Side-chain replacements in an antibody against a Dialister replication initiator protein

The target is the replication initiator protein A domain protein from Dialister.

Target sequence, possibly one domain of the protein: MGGKARKPFPPWQSSRKDDGFNMLSNTLTHSEAFRCLSGKQKSLYLLCMQQLRAVMNPRKIYPSVDQVCRDDTFFLTFSTACNDGLYKVKSESTFRRDMAKLQEVGLIRCISNGKNRRIKSVYQMSSGWQAYKLENTLAK

Starting antibody Fv, with each chain numbered sequentially: VH: QVQLVQSGAEVKKPGASVKVSCKASGYPFTVFPIHWVRQAPGQGLEWMGYINPQTGSTKYNEKFKGKATMTSDTSASTAYMELSSLRSDDTAVYYCARMAISNNALDYWGQGTTVTVSS VL: DIVMTQSPSTLSASVGDRVTITCKASQSVDNLLAWYQQKPGKAPKLLISDATKLVSGVPSRFSGSGSGTEFTLTISSLQPDDFATYFCQQSQFSLSTFGQGTKLEIK

All structures and binding effects here are computed predictions that only experiments could confirm.

Variant 1. What does light-chain V55A, in CDR-L2, do to the design? Prediction: it ranks about level with the start. Neither valine nor alanine makes lasting contact with the target, so the smaller side chain has no obvious interaction to lose or gain. The starting design remains the running best.

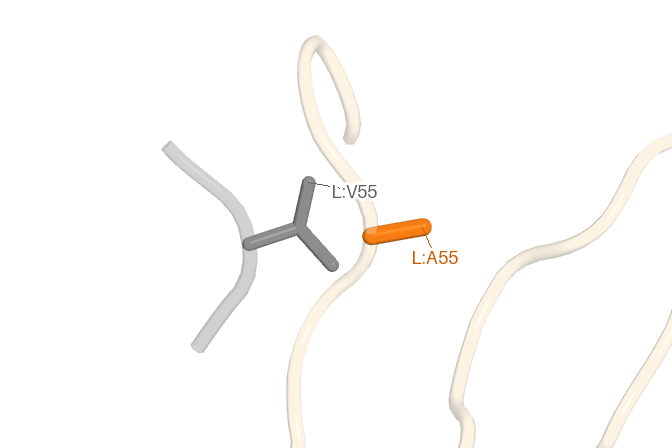
Light-chain V55A, with the old side chain in gray and the new one in orange; target residues, blue in close-ups, are too distant to appear here. Here and below, any dashes link polar atoms that lie close in one sampled model; a bond that most other predictions lack is treated as absent in the text.

Variant 2. How does light-chain D30S fare in CDR-L1? Prediction: the modelled interface deteriorates sharply. The aspartate forms a salt bridge with target R117, rests against target N113 and hydrogen-bonds to that residue's backbone. Serine is shorter and uncharged, so it cannot supply the salt bridge. That loss is a plausible cause, although the variant cannot be placed reliably on the target and its contacts are unknown. The aspartate stays.

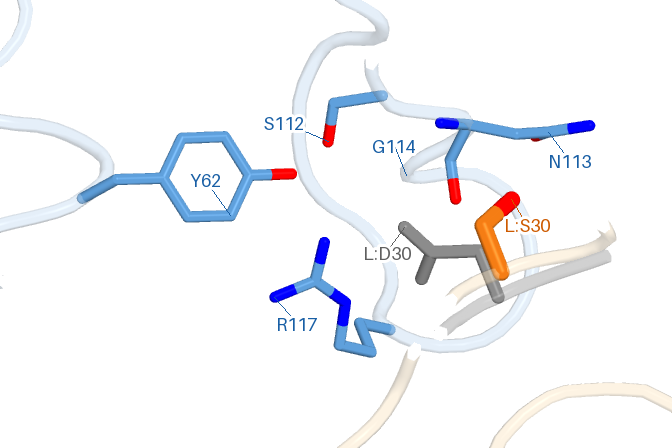
Light-chain D30S, overlaid on the earlier design's pose, with target Y62, S112, N113, G114 and R117.

Variant 3. What follows from heavy-chain S102H, in CDR-H3? Prediction: the variant is inferior to the running best by the score. The serine lies against E104, in a target helix, whereas the histidine version has no dependable binding geometry. An imidazole ring may need more room than this spot offers, and the replacement is dropped.

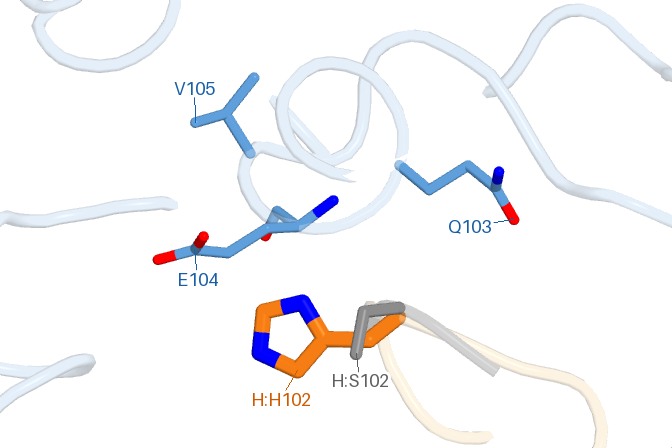
Heavy-chain S102H beside target Q103, E104 and V105.

Variant 4. What happens with light-chain S94L, in CDR-L3? Prediction: the modelled interface improves. Serine only grazes target I111 and Q124, while leucine settles against I111, a hydrophobic residue on a strand. Light-chain L32 loses its own contact with I111 in this model. A larger nonpolar side chain probably covers the isoleucine better than a small hydroxyl-bearing one can. The replacement joins the running best.

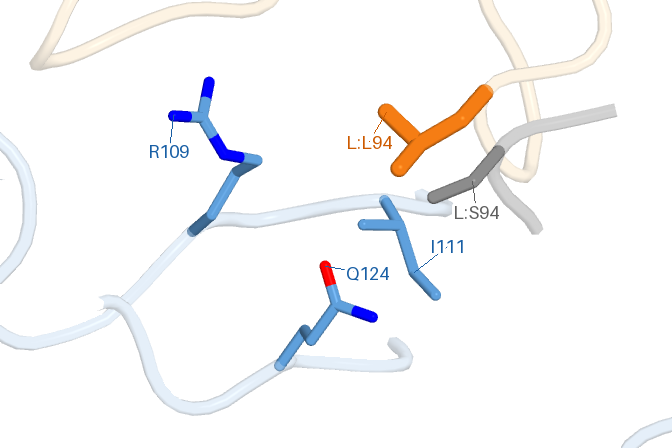
Light-chain S94L with target R109, I111 and Q124.

Variant 5. Where does heavy-chain V31A, in CDR-H1, leave the design? Prediction: it ranks higher than the running best. Alanine touches target S127 and Q130 just as valine does, and the differences appear in other residues. Heavy-chain P28 now reaches target Q130 and heavy-chain F32 meets target G128, although light-chain L32 loses touch with target S112. Removing valine's branches may let CDR-H1 sit closer to this helical stretch of the target. The alanine is carried forward alongside light-chain L94.

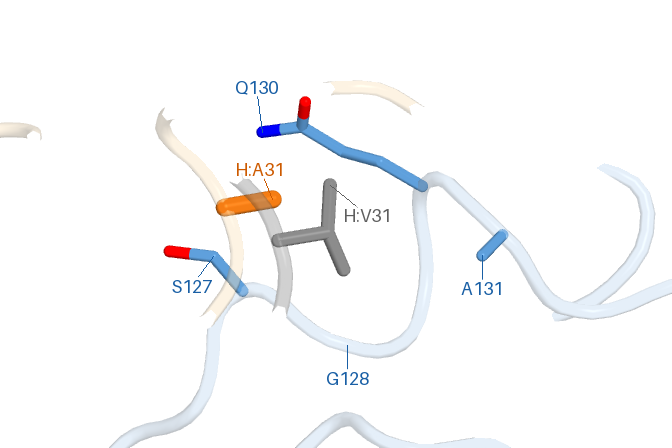
Heavy-chain V31A next to target S127, G128, Q130 and A131.

Variant 6. What is the effect of light-chain D30L? Prediction: the variant ranks far lower, and no trustworthy arrangement of the complex emerges. Leucine branches much as aspartate does, but its side chain can neither pair with the charge of target R117 nor hydrogen-bond to the backbone of target N113. Taken with the serine result, this suggests that the carboxylate itself matters, since neither a small polar group nor a similar shape substitutes for it. The running best keeps D30.

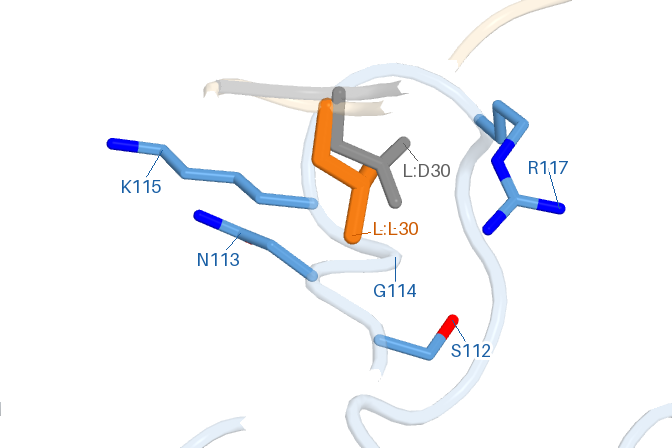
Light-chain D30L, overlaid on the earlier design's pose, with target S112, N113, G114, K115 and R117.

Variant 7. How does the design respond to heavy-chain S102P? Prediction: it is greatly inferior by the score. Serine's contact with target E104 gives way to a complex too uncertain to interpret. Proline restricts the backbone and removes both its amide hydrogen and the serine hydroxyl, which could upset the shape of CDR-H3. Since histidine also ranks lower, the position seems to suit a small polar residue that leaves the backbone free. Serine is retained.

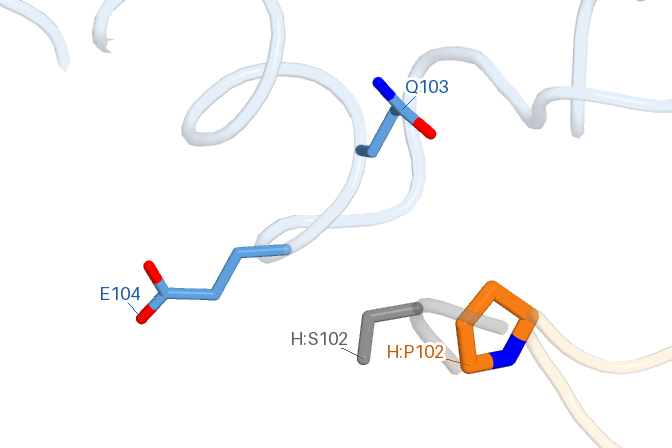
Heavy-chain S102P near target Q103 and E104.

Variant 8. What comes of heavy-chain N104W, also in CDR-H3? Prediction: the modelled interface deteriorates severely. The asparagine lies along target R109 and hydrogen-bonds to the backbone of target C110, both in a strand. With tryptophan, the antibody's placement becomes unreliable. A bond to the backbone demands a particular distance and angle, which a bulky indole is unlikely to reproduce. The replacement is set aside.

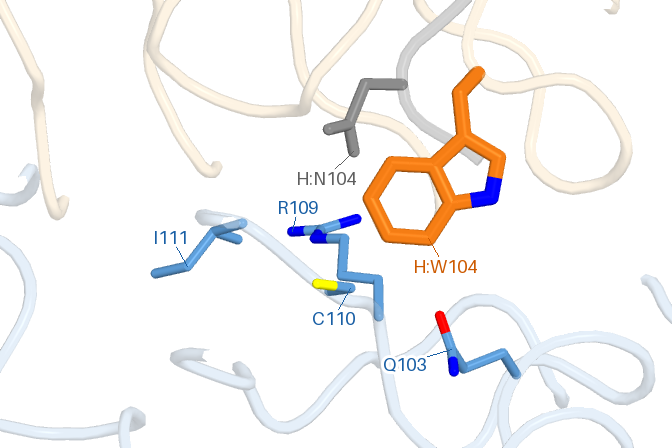
Heavy-chain N104W with target Q103, R109, C110 and I111.

Variant 9. How does heavy-chain N104L compare with the running best? Prediction: it ranks much lower. Leucine is close to asparagine in size, but its side chain cannot hydrogen-bond to target C110. This variant also lacks a credible bound structure, so the explanation remains an inference. Still, bulk alone would not account for both replacements, whereas loss of a well-placed amide would. Asparagine stays.

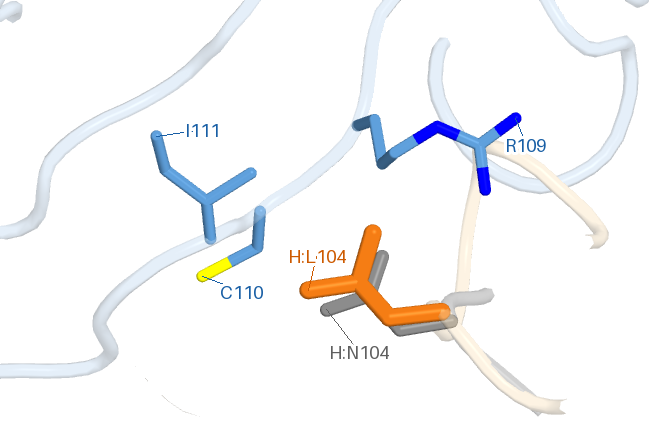
Heavy-chain N104L, overlaid on the earlier design's pose, with target R109, C110 and I111.

Variant 10. What does heavy-chain F32L do in CDR-H1? Prediction: the variant is superior by the score. Phenylalanine contacts target G128 and A131, while leucine keeps only G128. Next door, however, heavy-chain A31 trades simple contact with target S127 for a hydrogen bond from its own backbone, and adds a backbone-to-backbone bond with target G128. Heavy-chain Q54 also comes to rest against S127. The smaller side chain plausibly lets the loop's main chain approach within bonding distance of the helix. Leucine becomes part of the running best.

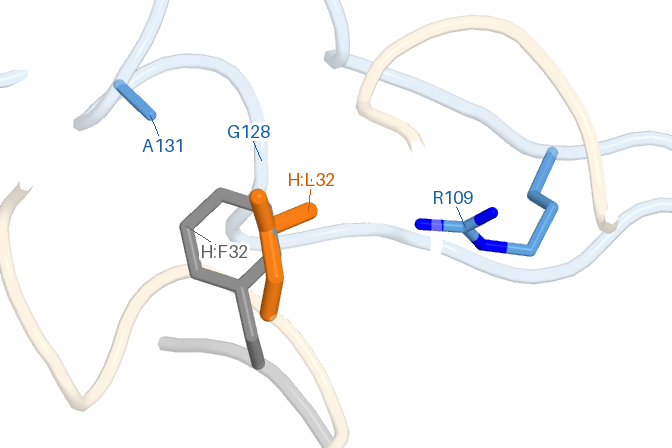
Heavy-chain F32L beside target R109, G128 and A131.

Variant 11. Where does heavy-chain I101V, in CDR-H3, rank? Prediction: about even with the running best. Valine preserves isoleucine's contact with target A131 and also meets target Y132. Elsewhere, heavy-chain Y27 reaches A131 and heavy-chain K59 reaches target Q67, while heavy-chain Q54 no longer leans on target S127. Either branched hydrophobic residue appears adequate, and the added contacts bring no clear benefit. The running best keeps isoleucine.

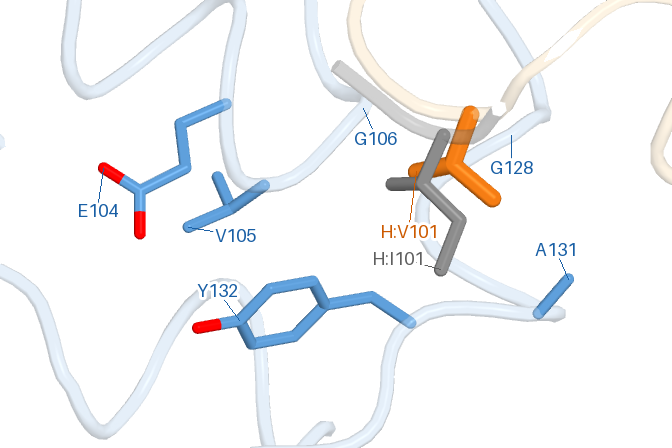
Heavy-chain I101V among target E104, V105, G106, G128, A131 and Y132.

Variant 12. What is the result of heavy-chain T30N, in CDR-H1? Prediction: the modelled interface holds steady. Threonine only brushes target S127 and Q130, and asparagine makes similarly faint contact with S127. Exchanging polar side chains at the rim of the site probably puts little at stake. The replacement is not carried forward.

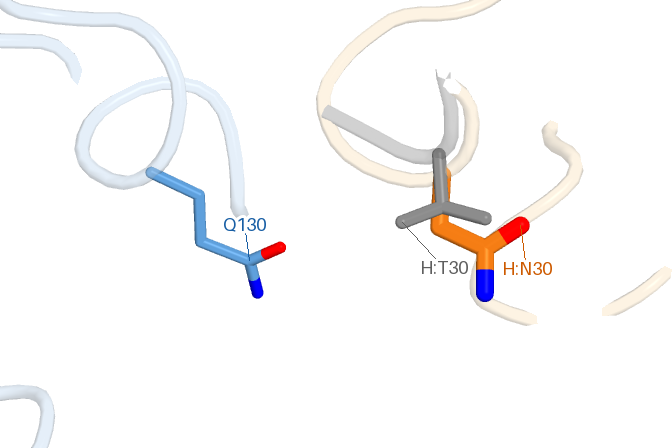
Heavy-chain T30N with target Q130.

Variant 13. How does light-chain Q92L play out in CDR-L3? Prediction: the two designs are comparable by the score. Glutamine skims target I111, S112, N113 and R117, whereas leucine makes firmer contact with S112 alone. Unlike the leucine at light-chain position 94, this one meets a small polar residue, which may offer little hydrophobic surface to bury. Glutamine remains.

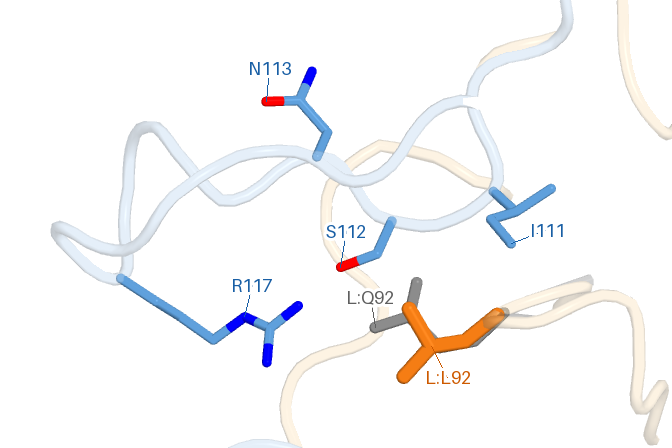
Light-chain Q92L near target I111, S112, N113 and R117.

Variant 14. What happens when CDR-H2 carries heavy-chain Q54S? Prediction: the ranking is essentially unchanged. In the running best, glutamine sits against target S127 and hydrogen-bonds to target Q130. The shorter serine loses that bond and scarcely reaches S127. A bond from a flexible side chain may be worth little if water can readily take its place. The running best stays as it is.

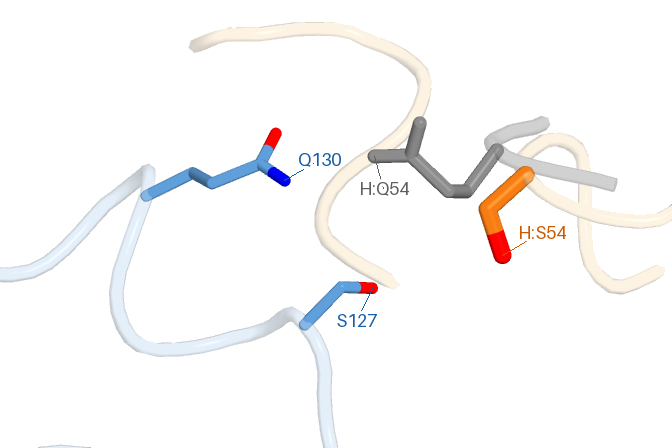
Heavy-chain Q54S beside target S127 and Q130.

Variant 15. What does light-chain F93A, in CDR-L3, mean for the design? Prediction: it ranks about the same. In the running best, phenylalanine nestles among target Y62, V65, V68, I111, S112 and V122. Alanine gives up that packing but preserves the backbone-to-backbone hydrogen bond with I111, and the backbone of heavy-chain T30 gains a bond to target S127. The contacts do not explain why losing so much packing costs so little, though the main-chain bond may be the more important feature. Phenylalanine is kept.

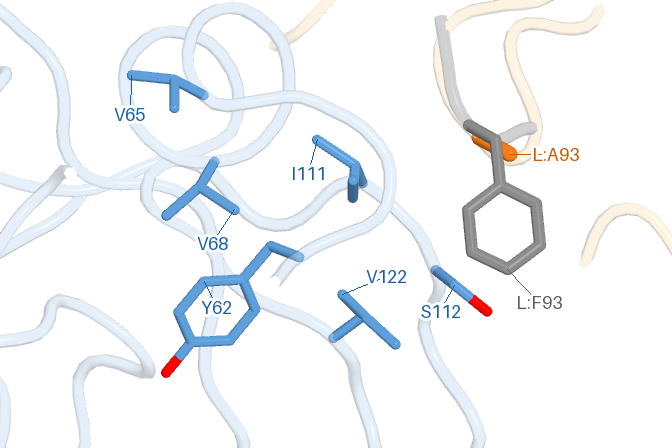
Light-chain F93A with target Y62, V65, V68, I111, S112 and V122.

Variant 16. How does light-chain F93L fare? Prediction: the modelled interface neither improves nor deteriorates appreciably. Although hydrophobic, leucine does not reproduce the ring's packing. Like alanine, it keeps the main-chain bond to target I111, and heavy-chain T30 again bonds to target S127 through its backbone. Similar results for such different side chains fit the idea that this position contributes mainly through its backbone. Phenylalanine remains in place.

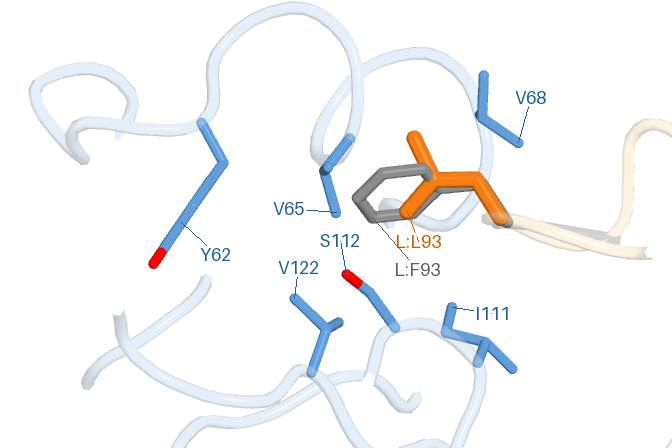
Light-chain F93L among target Y62, V65, V68, I111, S112 and V122.

The best design overall combines light-chain S94L with heavy-chain V31A and F32L. It ranks far higher than the start, and its interface is predicted with confidence.

Its sequence: VH: QVQLVQSGAEVKKPGASVKVSCKASGYPFTALPIHWVRQAPGQGLEWMGYINPQTGSTKYNEKFKGKATMTSDTSASTAYMELSSLRSDDTAVYYCARMAISNNALDYWGQGTTVTVSS VL: DIVMTQSPSTLSASVGDRVTITCKASQSVDNLLAWYQQKPGKAPKLLISDATKLVSGVPSRFSGSGSGTEFTLTISSLQPDDFATYFCQQSQFLLSTFGQGTKLEIK

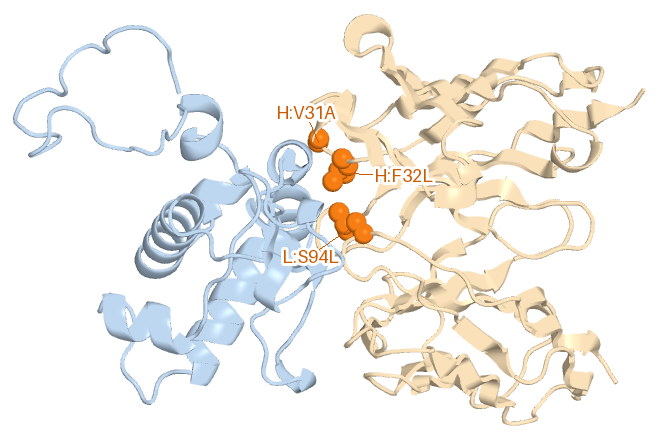
The whole final complex, with the target in pale blue, the antibody in pale orange and the side chains that differ from the start as orange spheres.

For this target, the predictions favor precise polar contacts along the stretch from R109 to R117. Light-chain position 30 is best served by aspartate, which pairs with target R117 and bonds to the backbone of target N113. Heavy-chain position 104 favors asparagine, which in the final model bonds to target R109 and the backbone of C110. Heavy-chain position 102 favors a small serine, modelled there bonding to the backbone of target E104.

Around these anchors, the predictions favor a hydrophobic leucine at light-chain position 94 to cover target I111. Against the target helix from S127 to A131, they prefer less bulk, with alanine over valine at heavy-chain position 31 and leucine over phenylalanine at 32. Light-chain positions 55, 92 and 93 and heavy-chain positions 30, 54 and 101 tolerate the replacements tried without clear gain. To preserve predicted binding, avoid removing the carboxylate at light-chain 30, putting a bulky ring or proline at heavy-chain 102, or exchanging the amide at heavy-chain 104 for a hydrophobic side chain.